# Side-chain replacements in a nanobody designed against a cold shock domain protein

The starting design is a nanobody (VHH) modelled against a cold shock domain-containing protein from Chloroflexota. Its CDR loops lie across an aromatic patch on the target's strands and reach an adjacent loop. All structures and outcomes here are computed predictions, not measurements, and real binding may differ.

Target sequence: MHEYRDRTSECQRCGIPFIWTAGEQRAAGGIEPTRRLCPACAQLLPAVSRERGLVKWYNLRRGYGFISRSTGEDLFFHRDALPADAGAIEPNLLLEYGIEHTAKGPQANQIRVLT

Starting nanobody: QVQLQESGGGLVQAGGSLRLSCAVSGSSGFLLGTGWYRQAPGKQREFVASISFYGSIDYRDSVKGRFTISRDNAKNTVYLQMNSLKPEDTAVYYCNAEYIGSGSPDKTYNYWGQGTQVTVSS

A model of the two together, with the target as the first chain:
């Protein structure tokens, strides 16, 4: 078991010292962010969020499909967003993805297959 | 609801140029592609050019090398640059947008603009 401890750091934007808590480290899997920011400055950055959802259907010939989401409307994805090692894409396959909002509509990006 | 608004038509001398614009507004799923069609009086509507979501571009043979379709994703607007215009290019030009919804993998929806007149005089 890796053990995390609160760490003192300096904000790379404003220079104020702050605590990077053990809980925050655990939630990030121990991976240090590219920029360490205090809580106030971190609120100025857009949140990076990923969702999990299930393939609703995938049209192999056309190379696109939709993901059923528990939190909203079905989400479009194109095969270019799938990992190279994705394998067969079938209904109810569990995916993890980000959401890109475009003028064409929202779509999944950076898809990972789970399980 | 999806609405398409064409602009840029008009009267031009043979050999001249025009640029058509089509602004796409509203939403009905995911936009698969946009294109241009034209219809001369007494003739069937015919394909001119298309650009897919994936970047595939296709042209009617008679306009290849003279017409260029392009897309501004930020404005959700498609353009048709028409160079070296000929009298036979005279027609009403229609914008088309094709959408896919999540309900069925095989059903798409096509939306059409009102058209813009292009007249090429000799």
């Amino acid at each position: 078991m890796h053990e995390y401890r609160d760490r003192t750091s300096e904000c790379q934007r404003c220079g104020i010292p702050f605590i990077w808590t053990a809980g925050e480290q655990r939630a990030a899997g121990g991976i240090e962010p590219t920029r360490r920011l205090c809580p106030a400055c971190a609120q100025l950055l857009p949140a990076v969020s990923r969702e999990r959802g299930l393939v609703k259907w995938y049209n192999l010939r056309r190379g696109y499909g939709f993901i059923s989401r528990s939190t909203g409307e079905d989400l479009f994805f194109h095969r270019d967003a799938l990992p190279a090692d994705a394998g067969a894409i079938e209904p109810n396959l569990l995916l993890e993805y980000g959401i890109e909002h475009t003028a064409k509509g929202p779509q999944a990006n950076q898809i990972r297959v789970l399980t | 609801q999806v609405q398409l608004q064409e602009s840029g038509g008009g009267l031009v001398q043979a050999g001249g140029s025009l640029r058509l614009s089509c602004a796409v507004s509203g939403s009905s799923g995911f936009l698969l592609g946009t294109g241009w069609y034209r219809q001369a009086p007494g003739k069937q509507r015919e394909f001119v050019a298309s650009i897919s979501f994936y970047g595939s571009i296709d042209y009617r043979d008679s306009v290849k090398g003279r017409f260029t379709i392009s897309r501004d994703n930020a404005k959700n607007t498609v353009y048709l640059q028409m160079n070296s215009l000929k009298p036979e290019d005279t027609a009403v030009y229609y914008c088309n947008a094709e959408y896919i919804g999540s309900g069925s993998p095989d059903k798409t929806y096509n939306y059409w603009g009102q058209g813009t007149q292009v007249t090429v005089s000799s």

Residues are numbered sequentially along each chain. In CDR1, F30 rests against target F76, K104, G105 and Q107, while L32 meets target Y64. In CDR2, F53 contacts target F76, H78, K104 and Q107. In CDR3, I100 sits among target W57, Y64, F66 and F76, and S102 hydrogen bonds to target K56, W57 and D74. Each variant is compared with the baseline, the best design so far.

## L31Q + Y99F

Predicted binding is stronger with L31Q + Y99F, which becomes the baseline. In CDR1, Q31 keeps leucine's contact and backbone hydrogen bond with target K104, while CDR3 position 99 has no stable contact before or after. Binder L32 newly reaches target F76, which may help, but neither replacement can be credited alone.

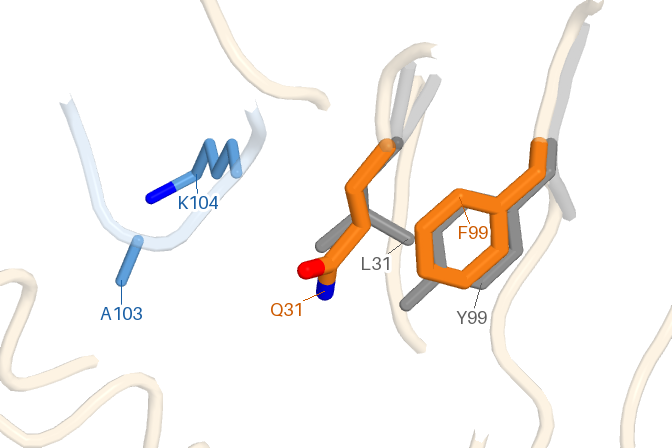
L31Q + Y99F near target A103 and K104, with old side chains gray, new ones orange and target residues blue. In every panel, a dashed line is a polar contact in that particular model; the discussion ignores those that don't recur across predictions.

## F30Y + G103S

The F30Y + G103S variant is less likely to bind, by the model. Y30 keeps the ring's contacts and adds hydrogen bonds to target K104 and Q107, while S103 in CDR3 only grazes the target. Binder Y54 also bonds to target Q107, but binder F53 leaves target F76 and H78. The lost aromatic packing may outweigh the new bonds.

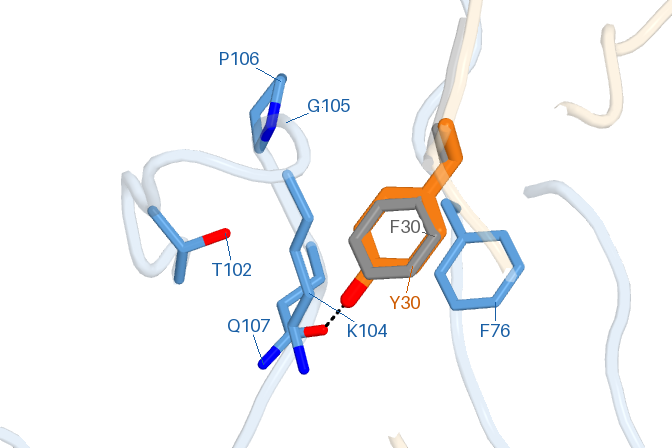
F30Y beside target F76, K104, G105 and Q107.

## Q31L + F53H

Combining Q31L + F53H is predicted to be severely damaging. The restored leucine makes the same contacts as glutamine. In CDR2, H53 retains target K104 but loses target F76 and H78, suggesting that a smaller, more polar ring covers this aromatic surface poorly, although the reversion may also contribute.

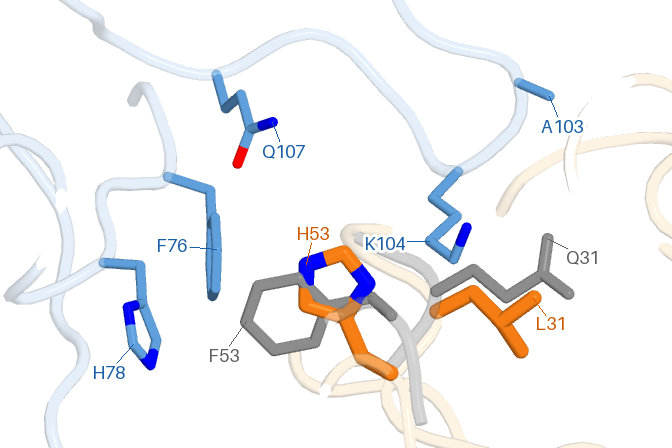
Q31L + F53H with target F76, H78 and K104.

## G101A

G101A is predicted to be tolerated without gain, and is not carried forward. Like glycine, alanine at this CDR3 position only brushes target W57 and F66, so the methyl group appears to bury little. Neighbouring S102 loses its backbone hydrogen bond to target K56 at no evident cost.

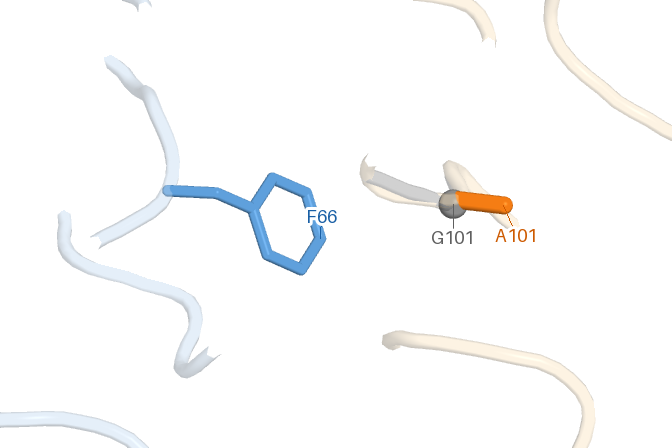
G101A next to target F66.

## Y54H + I100L

With Y54H + I100L, predicted binding is weaker. H54 in CDR2 settles against target H78, which tyrosine hardly reaches, and L100 meets the same aromatic residues as isoleucine. Binder L32, however, loses target F76. Leucine's different branching may disturb the shared hydrophobic patch, but its effect cannot be separated from the histidine's.

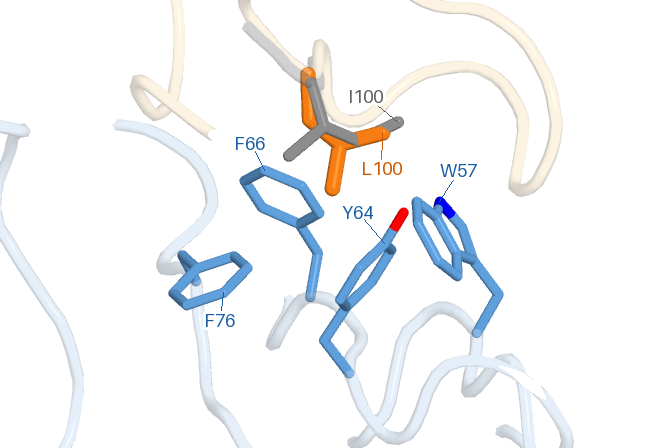
I100L among target W57, Y64, F66 and F76.

## G103L + P105L

The CDR3 pair G103L + P105L leaves the nanobody much less likely to bind, by the model. L103 finds little to contact. L105 stays against target W57 but lacks proline's backbone hydrogen bond to target N59, and binder S102 loses its backbone bond to target K56. Glycine permits unusual backbone angles and proline restricts them, so replacing both may reshape the loop.

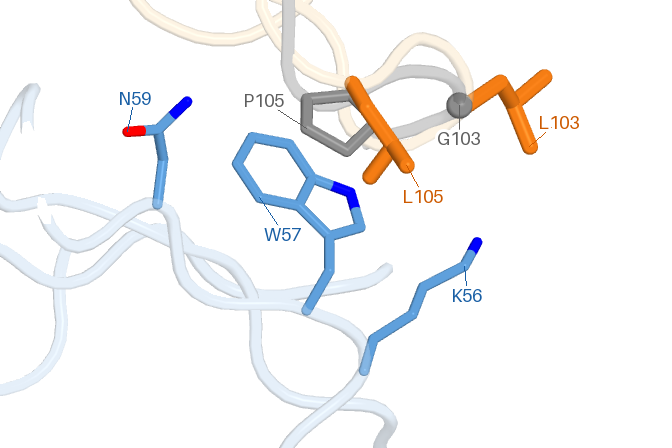
G103L + P105L near target K56, W57 and N59.

## Y54D

Y54D is predicted to be advantageous and joins the baseline. The CDR2 tyrosine only skims target H78, and aspartate has no lasting target contact. The contacts do not explain the gain, though they suggest that a ring is unnecessary here.

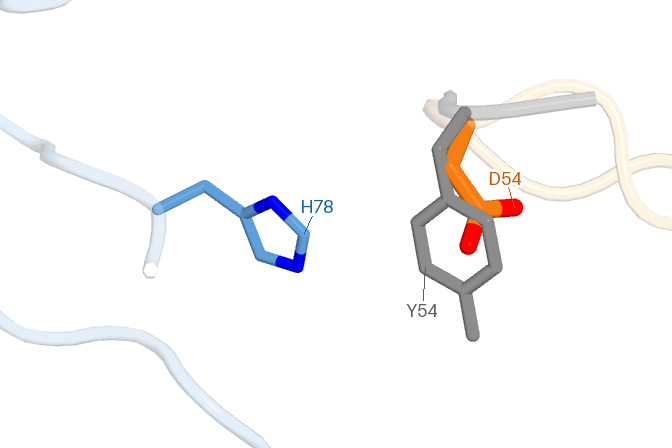
Y54D with target H78.

## F30I + T108V

For F30I + T108V, predicted binding is far weaker, and the model cannot place the nanobody reliably. In the baseline, F30 spans target F76 and the loop around target G105, whereas T108 in CDR3 makes no consistent contact. Losing the broad, flat ring is the likelier cause, although an effect of valine on the fold is possible.

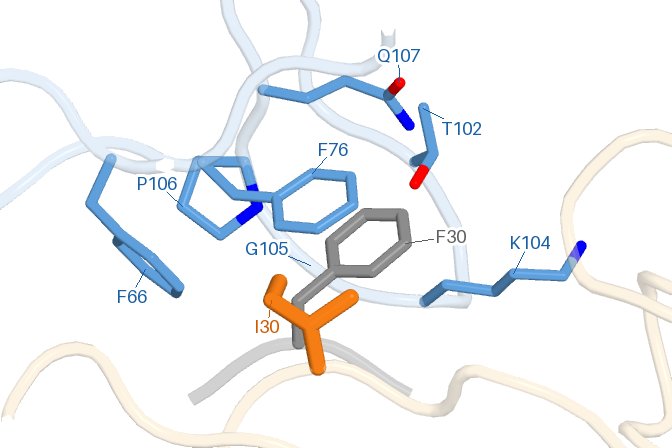
F30I with target F66, F76, G105 and Q107.

## F30Q + D106H

The model finds F30Q + D106H far less likely to bind, and gives no dependable arrangement of the complex. Glutamine puts a flexible polar chain where a ring lay against target F76. Histidine replaces a CDR3 aspartate that hydrogen bonds to target N59 in the baseline. Either change could matter.

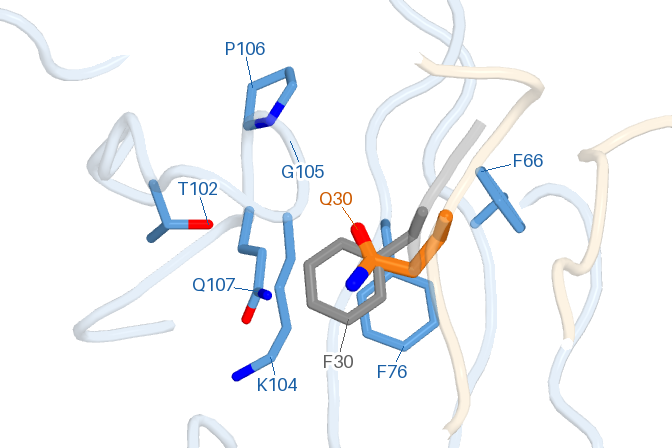
F30Q with target F76, K104, G105 and Q107.

## S102L + S104M

Introducing S102L + S104M into CDR3 is predicted to be highly damaging. L102 touches target F66 and E73 but gives up serine's hydrogen bonds to target K56, W57 and D74. Binder position 104 loses its faint contact with target W57, and binder P105 its bond to target N59. Hydrophobic bulk seems a poor substitute for this polar network.

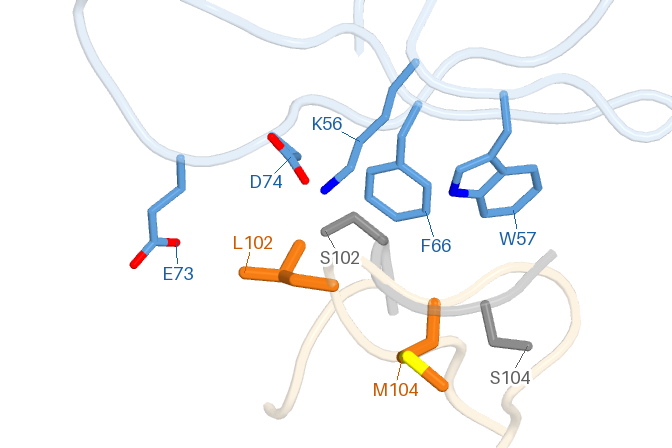
S102L + S104M near target W57, F66, E73 and D74.

## S102Y + S104D

Predicted binding is much weaker for S102Y + S104D. Y102 lies against target F66, E73 and D74 and hydrogen bonds to E73, while D104 has no stable contact. Serine's hydrogen bonds disappear, as does the bond from binder P105 to target N59. Tyrosine has a hydroxyl too, but probably holds it too far from the backbone to stand in for serine.

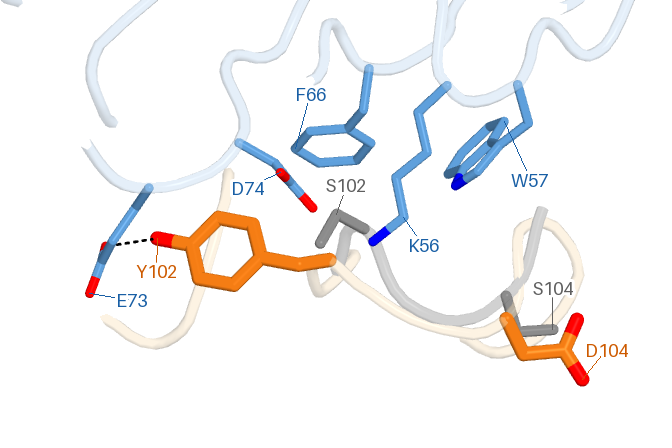
S102Y + S104D beside target F66, E73 and D74.

## F30D + S104L

The F30D + S104L variant is much less likely to bind, by the model. Its placement is too uncertain for new contacts to be read. The original S104 only brushes target W57, so the more plausible cause is position 30, where aspartate would bring a charge, costly to bury, against target F76.

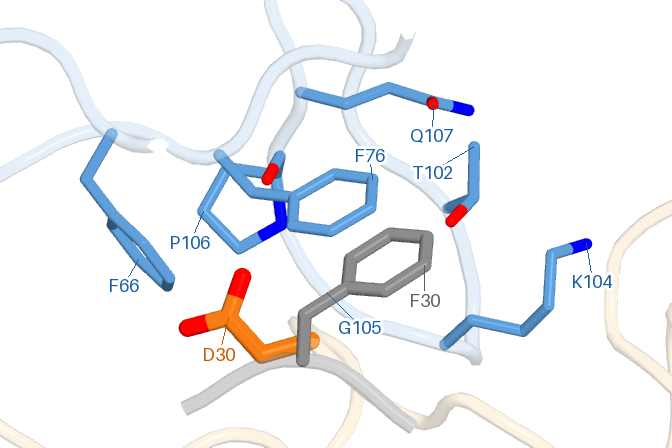
F30D laid onto the earlier design's pose, with target F76, K104 and Q107.

## F30Y + G101K

With F30Y + G101K, the nanobody is more likely to bind, by the model, and both replacements enter the baseline. Y30 preserves the ring's contacts and hydrogen bonds to target Q107, while K101 only grazes target W57 and F66. Binder F53 trades packing against target K104 for a backbone hydrogen bond to it. Binder S102 now bonds to target K56 through its side chain instead of its backbone, and binder P105 loses its bond to target N59.

Unlike in F30Y + G103S, F53 stays on target F76 and H78, which may explain the different outcome. Both the partner replacement and the baseline differ, so tyrosine's own contribution is unresolved.

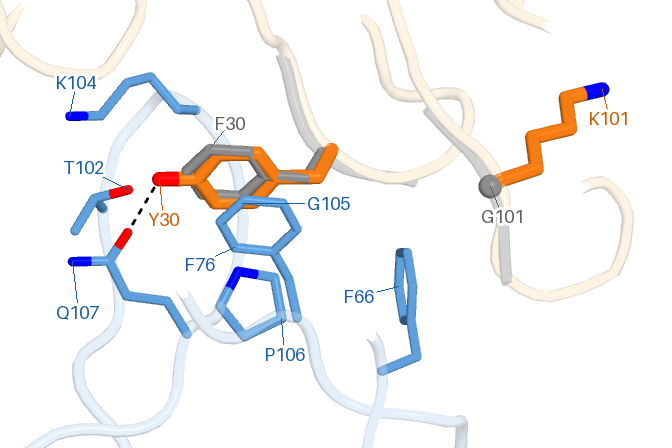
F30Y + G101K with target F66, F76, K104 and Q107.

## P105Q

P105Q leaves predicted binding essentially unchanged, and the baseline keeps proline. Glutamine maintains the contact with target W57 and adds a hydrogen bond to target N59. That bond may only offset the cost of a more flexible CDR3.

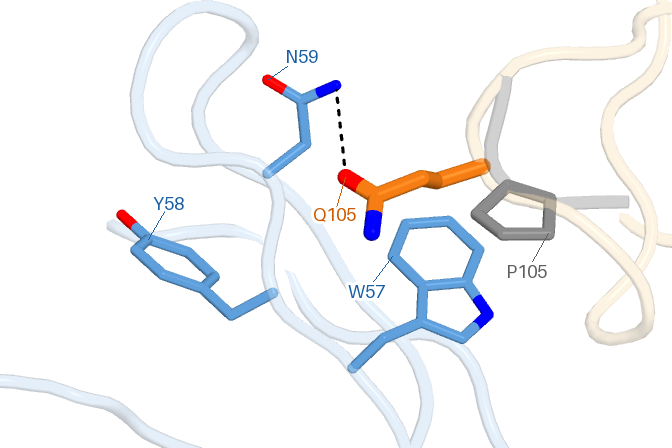
P105Q alongside target W57, Y58 and N59.

## L32T

The L32T replacement is predicted to be damaging. Leucine in CDR1 bridges target Y64 and F76, whereas the shorter, more polar threonine scarcely reaches Y64. Binder I100 also loses target W57, and binder F53 exchanges its backbone bond to target K104 for packing. Leucine's nonpolar reach appears to support the surrounding interface.

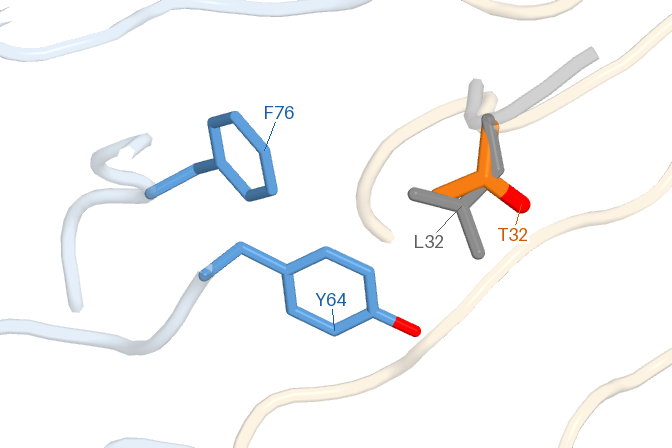
L32T near target Y64 and F76.

## S102R + P105S

Under S102R + P105S, predicted binding is far weaker. R102 loses serine's hydrogen bonds and makes only glancing contact with target F66, E73 and D74. S105 hardly meets target W57, and the nanobody shifts on the target. Despite the acidic residues nearby, arginine is probably too large for this site.

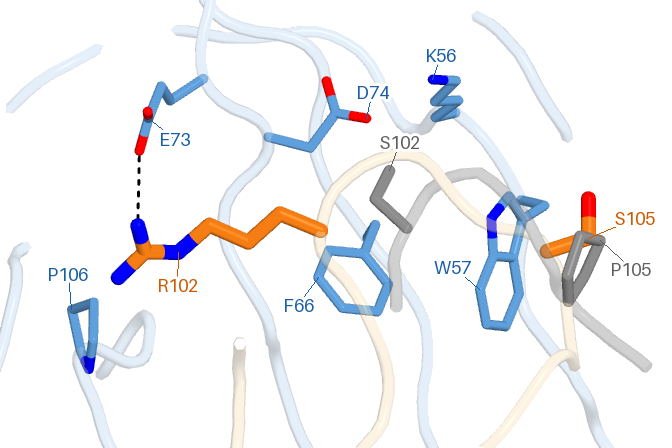
S102R + P105S with target W57, F66, E73 and D74.

## Y30Q + P105M

Y30Q + P105M is predicted to be strongly damaging. Q30 still touches target F76 and Q107 but loses target K104 and G105 and the hydrogen bond to Q107. Binder F53 also loses its backbone bond to target K104. A new hydrogen bond from binder N73 to target K104 and a salt bridge from binder E98 to target R62 do not compensate. Since M105 stays against target W57, the missing ring is the likelier cause.

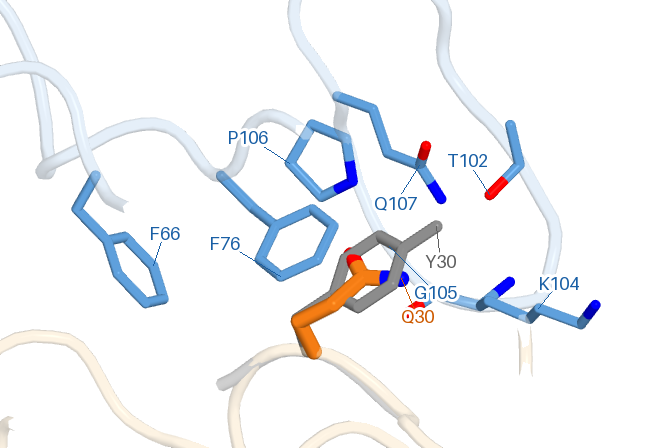
Y30Q beside target F76, K104, G105 and Q107.

## The final design and what the target favors

The best design carries F30Y + L31Q + Y54D + Y99F + G101K. Its predicted binding is far stronger than that of the starting design, and its interface is modelled with confidence.

Final nanobody: QVQLQESGGGLVQAGGSLRLSCAVSGSSGYQLGTGWYRQAPGKQREFVASISFDGSIDYRDSVKGRFTISRDNAKNTVYLQMNSLKPEDTAVYYCNAEFIKSGSPDKTYNYWGQGTQVTVSS

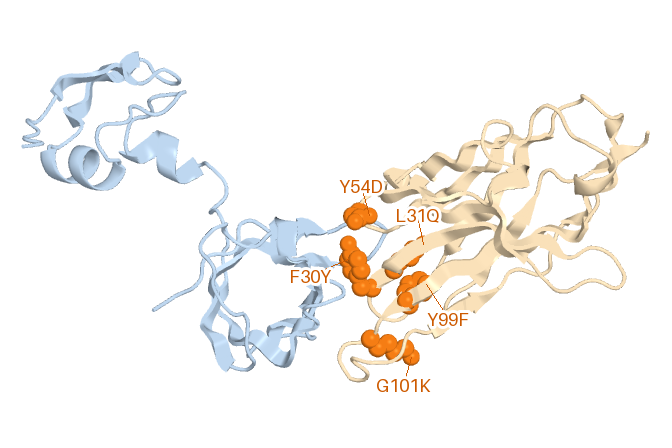
The whole final complex, with the target pale blue, the binder pale orange and side chains that differ from the start as orange spheres.

The predictions favor a binder that covers the target's aromatic patch with rings and aliphatic side chains. This means tyrosine or phenylalanine at binder position 30, between target F76 and the adjacent loop, and phenylalanine at 53, against target F76 and H78. Leucine at 32 and isoleucine at 100 complete the cover. At the patch's polar edge, the predictions favor a small serine at binder position 102, bonded to target K56, W57 and D74.

The binder's periphery is more permissive, accepting aspartate at 54, alanine or lysine at 101, and glutamine at 105. The changes to avoid, mostly inferred from paired replacements, are a nonaromatic residue at 30, a short polar one at 32, histidine at 53, bulk at 102, and leucines at both 103 and 105. Extra hydrogen bonds are not expected to make up for lost packing at the centre of the interface.